Designing an antibody Fv against a bacterial DUF465 domain-containing protein

Target sequence: MEQSATASLKEHLLATNDEYRELARQHQEFEARLSELTSLSYPTEEEILEESLLKKKKLLLKDKMEAIMSRYKRQVVGK

Starting Fv: VH: EVQLQQSGPELVKPGASVKVSCKASGYTFTDYGMYWVKQNHGESLEWIAYIEPKYSKTFYNQKFQGKATVTLDKSSSTAFMHLNSLTSEDSAVYYCARDDHEQLFWGQGTLVTVSA VL: QAVVTQESALTTSPGETVTLTCRSSTGAVTTFNFANWVQEKPDHLFSGLIGVTTLRGPGVPARFSGSLTGDKAVLTITGAQTEDEAIYFCALEYGAHLVFGGGTKLTVL

Folding the sequences together gives this model.
């Protein structure tokens, strides 16, 4: 039930919150680029660095999205 | 609290070398990379180098290859930039800046003055 | 090497919204340039504001926002305040390289 309610809240935020939508768009772009980088057989030093940095940045985007969701829940539930 | 404490101002003669230090505290030193940046006479900012402590990798702006060498000492959580063969064009304020992938956190700057 | 271009100066008034832009000579600014915005106040006091195009750092006022608009990275100050008078640099990443714009001097009258 918590996961189903969370999925519904994500859909709502994508439709109504510009900041959340932009974070989600960037997160998807980073996932796509990471998939390309992890498929390389002989990555250069710069590609190894890019992969490491993108993983950290993707996690930051996810954390920001979760913070927005938490703020929304507090405002709706009776914060 | 994150802090980047840089070494004090340097007044040196042409042809000398200088070593600028940047001591980090308030975070795990090896979790984040660090930029070195030159501010030319209160004007433009130029990237000098990036050091990634996890892989011990340093990436240089080609303009500063041969001029700058960046190293680190993990045990003291300190980064160093060595500038050699100084000329008046090297007179500037030099900064370290930690990249936590959310924003840059800047040291206070180190003034280097090259004067005959 | 890429050249990053910003307005040299802008003037605004307290309470107004002002937009600073950041362009790349290599083409449109993308999310993979990870635009950073940095504020310089008198005596070389540098503070990071925005990283990864849109991420506001801890303690950075909510009136600062970063975005991509058209081919540019954009810093928007919604409801400018007198203490926002400063020089604002954008920086774009190109691999491990970081390229700074020339800075925008913002005057708040």
């Amino acid at each position: 039930m918590e996961q189903s309610a969370t999925a519904s809240l994500k859909e709502h935020l994508l439709a109504t919150n510009d900041e959340y939508r932009e974070l989600a768009r960037q997160h998807q772009e980073f996932e796509a680029r990471l998939s390309e980088l992890t498929s390389l057989s002989y990555p250069t030093e710069e590609e190894i660095l890019e992969e490491s940095l993108l993983k950290k940045k993707k996690l930051l985007l996810k954390d920001k999205m979760e913070a927005i969701m938490s703020r929304y829940k507090r405002q709706v539930v009776g914060k | 609290e994150v802090q980047l404490q840089q070494s004090g101002p340097e007044l040196v003669k042409p042809g000398a070398s200088v070593k600028v230090s940047c001591k980090a505290s308030g975070y795990t030193f090896t979790d984040y990379g660090m930029y070195w940046v030159k501010q030319n006479h209160g004007e433009s900012l130029e990237w000098i180098a990036y050091i990634e402590p996890k892989y011990s990798k340093t990436f240089y702006n080609q303009k500063f290859q041969g001029k700058a060498t960046v190293t680190l000492d993990k045990s003291s959580s300190t980064a160093f930039m060595h500038l050699n063969s100084l000329t008046s064009e090297d007179s500037a304020v030099y900064y370290c800046a930690r990249d936590d992938h959310e924003q840059l956190f800047w040291g206070q700057g180190t003034l280097v003055t090259v004067s005959a | 090497q890429a050249v990053v271009t910003q307005e040299s100066a802008l003037t605004t008034s307290p309470g107004e919204t002002v937009t600073l832009t950041c362009r790349s000579s290599t083409g449109a600014v993308t999310t993979f340039n990870f635009a950073n915005w940095v504020q310089e106040k008198p005596d070389h006091l540098f503070s990071g504001l925005i990283g990864v195009t849109t991420l506001r750092g801890p303690g950075v006022p909510a009136r600062f926002s970063g975005s991509l608009t058209g081919d540019k990275a954009v810093l928007t100050i919604t409801g400018a305040q007198t203490e926002d008078e400063a020089i604002y640099f954008c920086a774009l990443e190109y691999g491990a390289h970081l390229v700074f714009g020339g800075g925008t001097k913002l005057t708040v009258l």

The site is a helical surface where the target's Phe30, Leu49, Leu60 and Leu61 lie among charged residues such as Glu29, Glu45, Lys57 and Lys64. Binder residues are marked VH or VL and numbered sequentially along each chain; unmarked residues belong to the target. Every structure and binding outcome here is a computed prediction, not an assay measurement.

1. What does VH Y50R, in CDR-H2, do to the starting design? Result: It is predicted to strengthen binding. VH Tyr50 packs against Leu49, whereas the arginine lies against Leu53, and VL Glu93 loses its salt bridge to Lys57. Arginine's long hydrocarbon stem may suit this leucine surface; its charged tip finds no salt bridge. This variant becomes the working design.

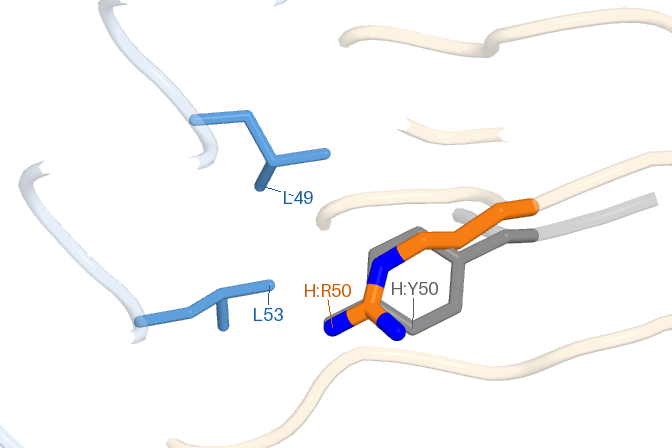
VH Y50R beside Leu49 and Leu53, with the old side chain gray, the new one orange and target residues blue. Only one of the repeated predictions is pictured each time, with dashes for its possible hydrogen bonds; the text follows the consensus of the predictions, so the two can differ.

2. How do VH F59L, VL F32L and VL T54E fare together? Result: The variant scores far below the working design. VH Leu59 keeps Glu45 and Leu49 but loses Glu46. VL position 32 leaves its patch around Phe30 and Arg33 and only grazes Lys57. VL Glu54 lies against Leu60, giving up threonine's hydrogen bond to Gln26, and VH Lys57 loses its salt bridge to Glu45. The disruption is too broad to assign to one mutation.

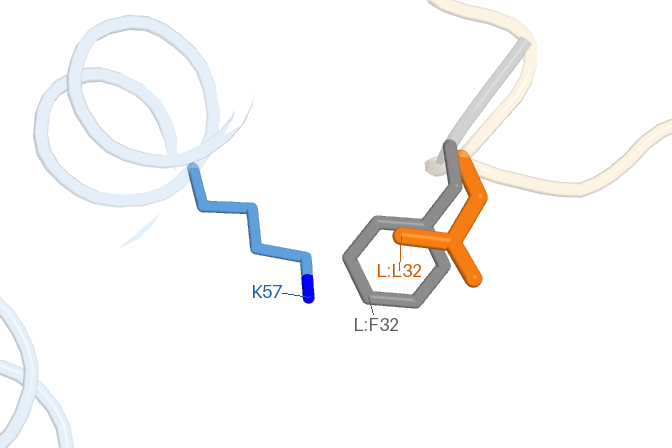
VL F32L near Lys57, with the old binder superimposed on the new pose.

3. What follows from VL T31N in CDR-L1? Result: Predicted binding is essentially unchanged. VL Thr31 hydrogen-bonds to Glu29 and packs against Phe30, while the asparagine meets Leu60 in a different pose. A similar outcome can thus conceal a different arrangement. The threonine stays.

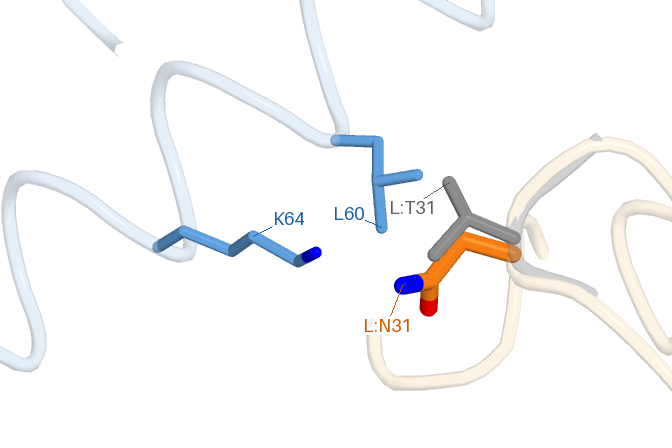
VL T31N with Leu60 and Lys64, the old binder overlaid on the new pose.

4. What happens with VH D31I, VH H101F and VL V52P? Result: Predicted binding is reduced. VH position 31 hardly reaches Lys56 either way. VH Phe101 extends histidine's packing on Lys56 to Leu53 and Lys57, and the VL Glu93 salt bridge returns. However, VL Pro52 loses valine's packing on Phe30 and Lys57, and VH Phe59 loses Glu46. These losses may outweigh the gains.

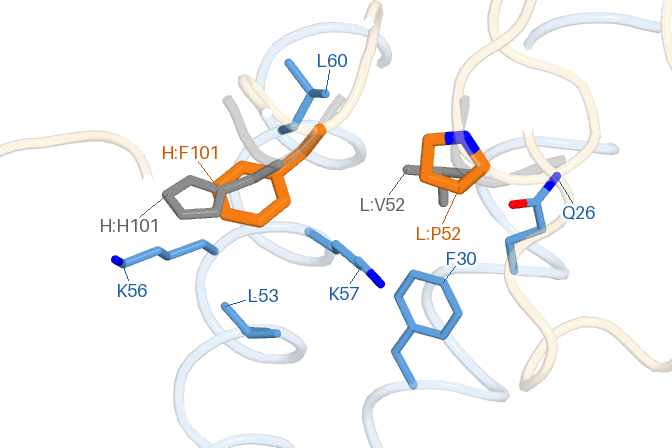
VH H101F and VL V52P among Gln26, Phe30, Leu53, Lys56, Lys57 and Leu60.

5. What is the effect of VH K57Q, VH F59Y and VL L55A? Result: The combination is predicted to weaken binding. Neutral VH Gln57 cannot keep lysine's salt bridge to Glu45, VH Tyr59 retains Leu49 but not Glu45 or Glu46, and VL Ala55 falls short of Leu61 and Lys64. Each mutation removes contacts, so any could contribute.

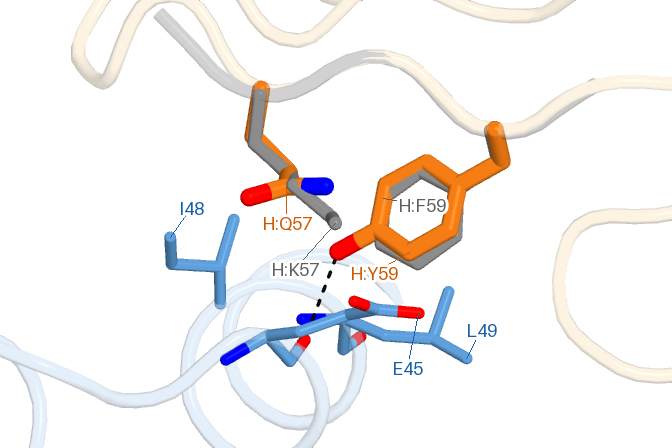
VH F59Y and K57Q near Glu45, Ile48 and Leu49, with the old binder placed on the new pose.

6. Where do VH R50Y, K57I and H101I leave the design? Result: This variant scores below the working design. The restored VH Tyr50 still reaches Leu53, and VH Ile101 moves from Lys56 to Lys57, Leu60 and Leu61. VH Ile57 forfeits the Glu45 salt bridge, although VH Glu52 pairs with Lys56 and VL Glu93 with Lys57. Undoing the first mutation and losing the Glu45 pairing are both plausible costs.

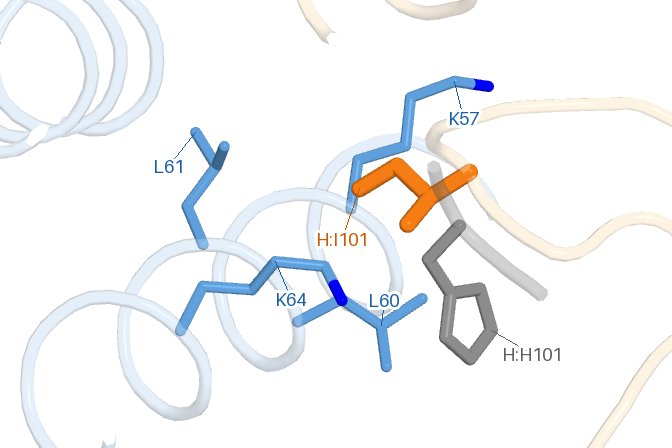
VH H101I with Lys57, Leu60, Leu61 and Lys64, the old binder superimposed on the new pose.

7. How does VL V52H, in CDR-L2, perform alone? Result: Predicted binding is reduced. The histidine keeps valine's contacts with Phe30 and Lys57 and adds Leu61, while VH His101 and VL Glu93 also engage Lys57. These gains do not explain the decline. Perhaps a polar ring fits this largely nonpolar spot less well than compact valine.

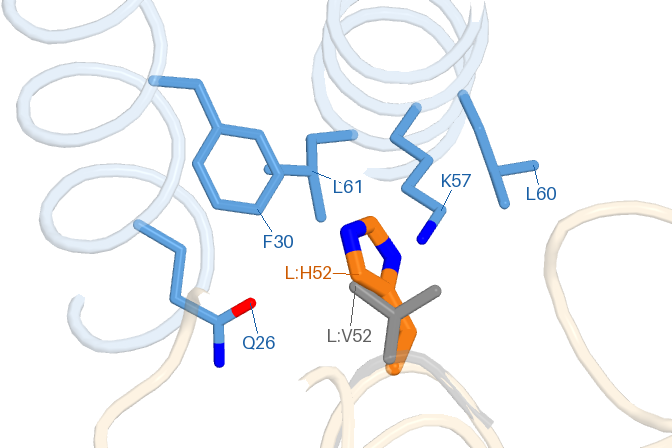
VL V52H among Gln26, Phe30, Lys57, Leu60 and Leu61.

8. What does VL F32L do by itself? Result: It scores above the working design. The leucine keeps Phe30 and Arg33 while releasing Glu29 and Leu54, and VH His101 gains a backbone hydrogen bond with Lys57. A smaller hydrophobic side chain may let the loops settle more comfortably. The decline in variant 2 therefore probably involves its other mutations. VL Leu32 is carried forward.

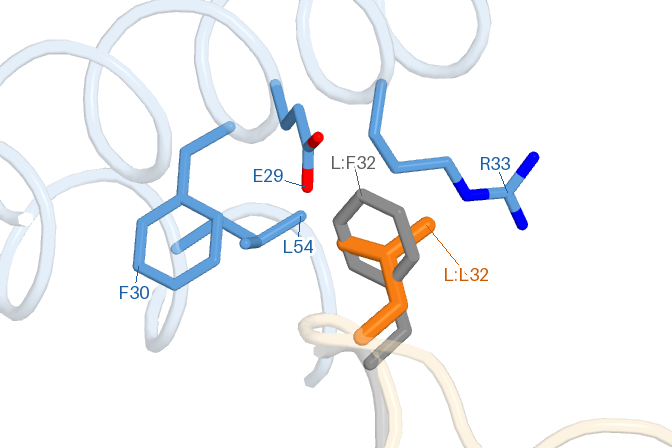
VL F32L beside Glu29, Phe30, Arg33 and Leu54.

9. What comes of VL F34G, L55S and E93D? Result: They are predicted to weaken binding sharply. VL Gly34 has no side chain to cover Phe30, Leu54 and Lys57, and VL Ser55 gives up leucine's packing on Leu60, Leu61 and Lys64. The VH His101 hydrogen bond also disappears. VL Asp93 forms a salt bridge with Lys57, apparently too little to offset the lost nonpolar surface.

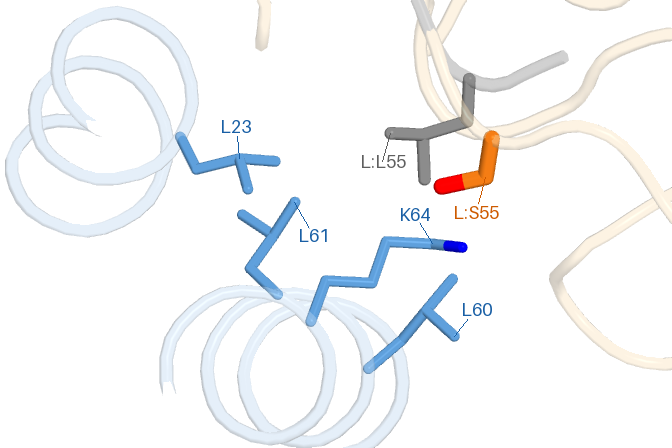
VL L55S near Leu23, Leu60, Leu61 and Lys64.

10. Does VH S56D in CDR-H2 matter? Result: The variant scores about level with the working design. Neither serine nor aspartate makes lasting contact with the target, so the added charge has no evident partner. The mutation is not kept here.

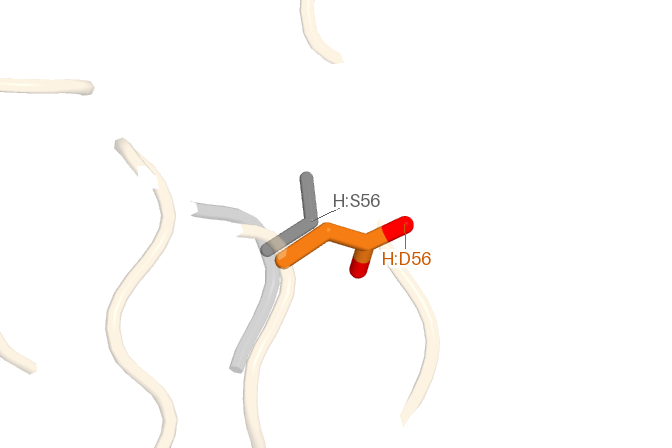
VH S56D, with no target residue close enough to draw.

11. What about its neighbour, VH Y55D? Result: Predicted binding is again about the same. Neither the ring nor the acid engages the target consistently, which probably explains why so large a chemical change is tolerated. The tyrosine stays.

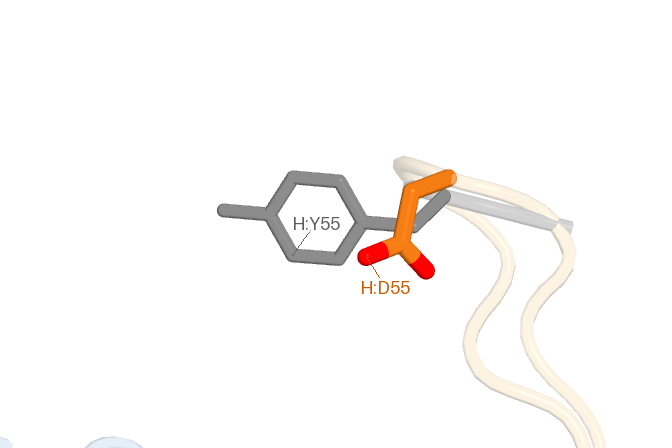
VH Y55D, with no target residue within drawing range.

12. How does VH F59R compare? Result: Predicted binding is greatly reduced. VH Phe59 lies across Glu45, Glu46 and Leu49, but with arginine no reliable pose emerges. A positive charge looks attractive beside glutamates, yet the position seems to depend on nonpolar packing against their stems and the leucine.

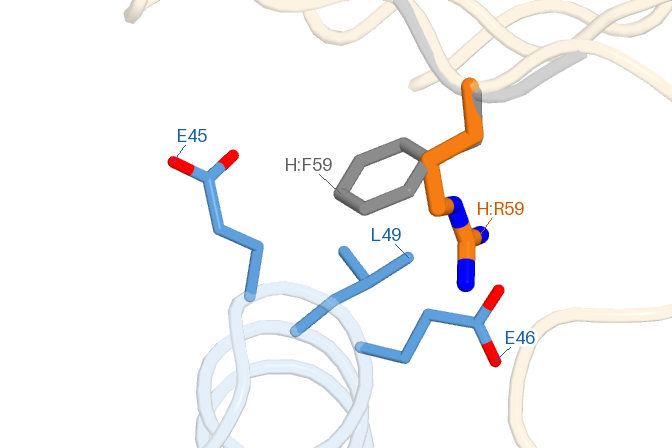
VH F59R overlaid on the earlier pose, beside Glu45, Glu46 and Leu49.

13. What do VH S56D, VL F34V and VL A96V do together? Result: Predicted binding is improved. VL Val34 keeps Phe30 and Lys57 but releases Leu54, while VL Val96 extends alanine's contact with Glu46 to Leu49 and Glu50. VL Thr31 gains a hydrogen bond to Arg25 and packing on Phe30, although the VH His101 hydrogen bond goes. VH Asp56 remains out of contact and is neutral alone, so the valines are the likelier cause, though their shares cannot be separated. All three mutations enter the working design.

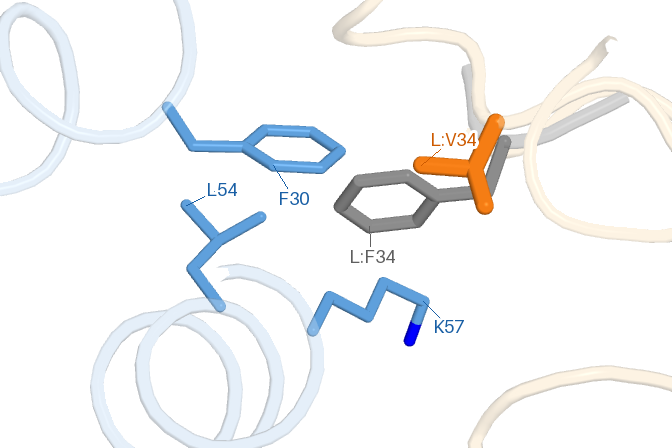
VL F34V with Phe30, Leu54 and Lys57.

14. What is the outcome of VL T31R, T53N and E93Y? Result: The variant scores far below the working design. No dependable pose is found, so new contacts cannot be read. VL Thr53 and VL Glu93 only brush the target, whereas VL Thr31 hydrogen-bonds to Arg25 and Glu29 and packs against Gln26 and Phe30. Its replacement is the leading suspect, but is not isolated here.

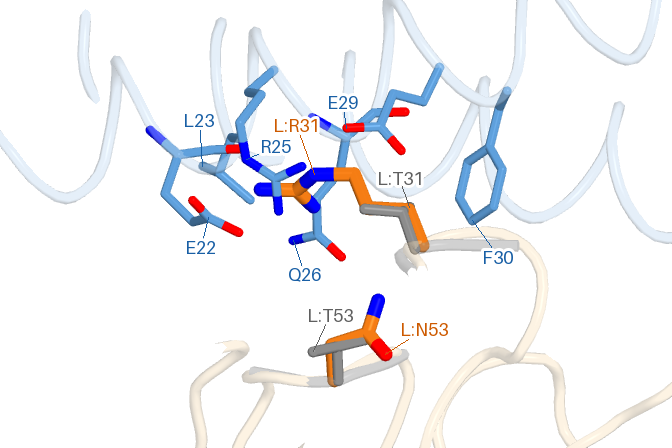
VL T31R and T53N placed on the earlier pose, near Glu22, Leu23, Arg25, Gln26, Glu29 and Phe30.

15. How do VH F59Y, VL L32Q and VL V34A fare? Result: Predicted binding is much reduced. VH Tyr59 preserves phenylalanine's contacts this time. Polar VL Gln32 keeps Arg33 but loses Phe30, and small VL Ala34 also loses Phe30 and scarcely reaches Lys57. Uncovering the target's aromatic ring is a likely cost.

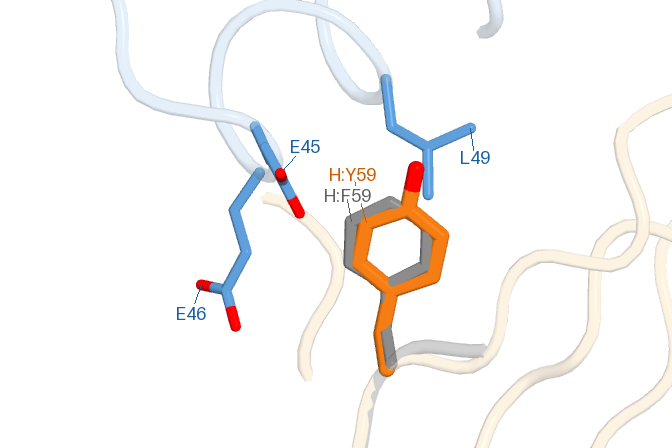
VH F59Y beside Glu45, Glu46 and Leu49.

16. What does VL T31I do alone? Result: It is predicted to weaken binding greatly. Isoleucine is branched like threonine but lacks the hydroxyl for hydrogen bonding to Arg25 and Glu29, and it meets Leu60 in a different pose. Asparagine also changes the pose in variant 3, without penalty in that earlier design. Polarity may matter here, or the position may have grown more important since.

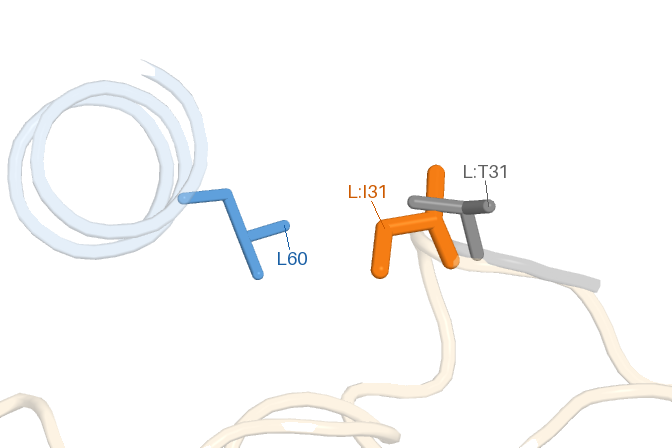
VL T31I with Leu60, the old binder overlaid on the new pose.

17. What happens with VH F59Y, VH E102D and VL V52Y? Result: The variant scores below the working design. VH Tyr59 retains only Leu49. The shorter VH Asp102 keeps the Lys64 salt bridge but loses Leu60. VL Tyr52 adds Leu60, Leu61 and a backbone hydrogen bond with Gln26, while VL Leu55 loses Leu60. As with histidine, a ring at VL position 52 may crowd the interface, though the VH mutations could also be responsible.

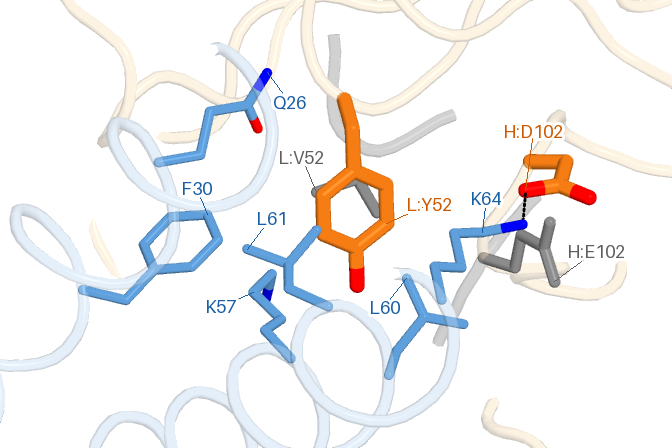
VL V52Y and VH E102D among Gln26, Phe30, Lys57, Leu60, Leu61 and Lys64.

The best design is variant 13, carrying VH Y50R and S56D with VL F32L, F34V and A96V. Its predicted binding is far better than that of the starting Fv, and its interface is modelled with confidence.

Final Fv: VH: EVQLQQSGPELVKPGASVKVSCKASGYTFTDYGMYWVKQNHGESLEWIARIEPKYDKTFYNQKFQGKATVTLDKSSSTAFMHLNSLTSEDSAVYYCARDDHEQLFWGQGTLVTVSA VL: QAVVTQESALTTSPGETVTLTCRSSTGAVTTLNVANWVQEKPDHLFSGLIGVTTLRGPGVPARFSGSLTGDKAVLTITGAQTEDEAIYFCALEYGVHLVFGGGTKLTVL

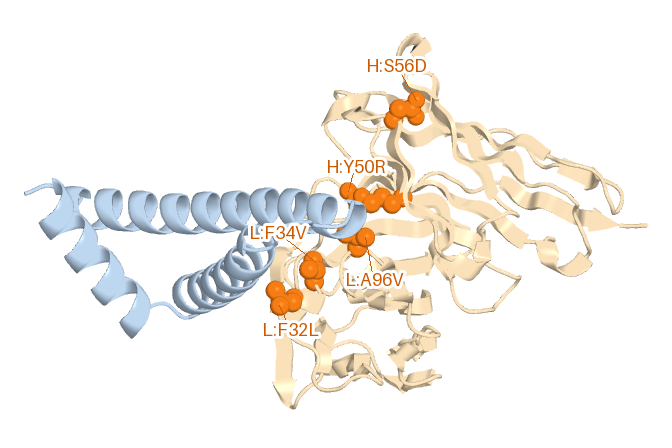
The final complex, with the target pale blue, the binder pale orange and side chains that differ from the start as orange spheres.

The predictions favor moderately sized hydrophobic side chains around Phe30: VL Leu32, Val34 and Val52. Along the stretch from Glu45 to Leu53, they favor VH Phe59, VH Arg50 and probably VL Val96, while VL Leu55 covers Leu60 and Lys64. The polar contacts to preserve are VL Thr31 with Arg25 and Glu29, VL Thr54 with Gln26, VH Lys57 with Glu45, and VH Glu102 with Lys64, although only the first of these positions is tested alone. VH positions 55 and 56 tolerate aspartate.

The predictions disfavor arginine at VH 59, isoleucine at VL 31, histidine at VL 52, and combinations that strip nonpolar cover from Phe30 or Leu60. Extra contacts alone are a poor guide: a salt bridge from VL position 93 to Lys57 appears in several variants with weaker predicted binding and is absent from the best.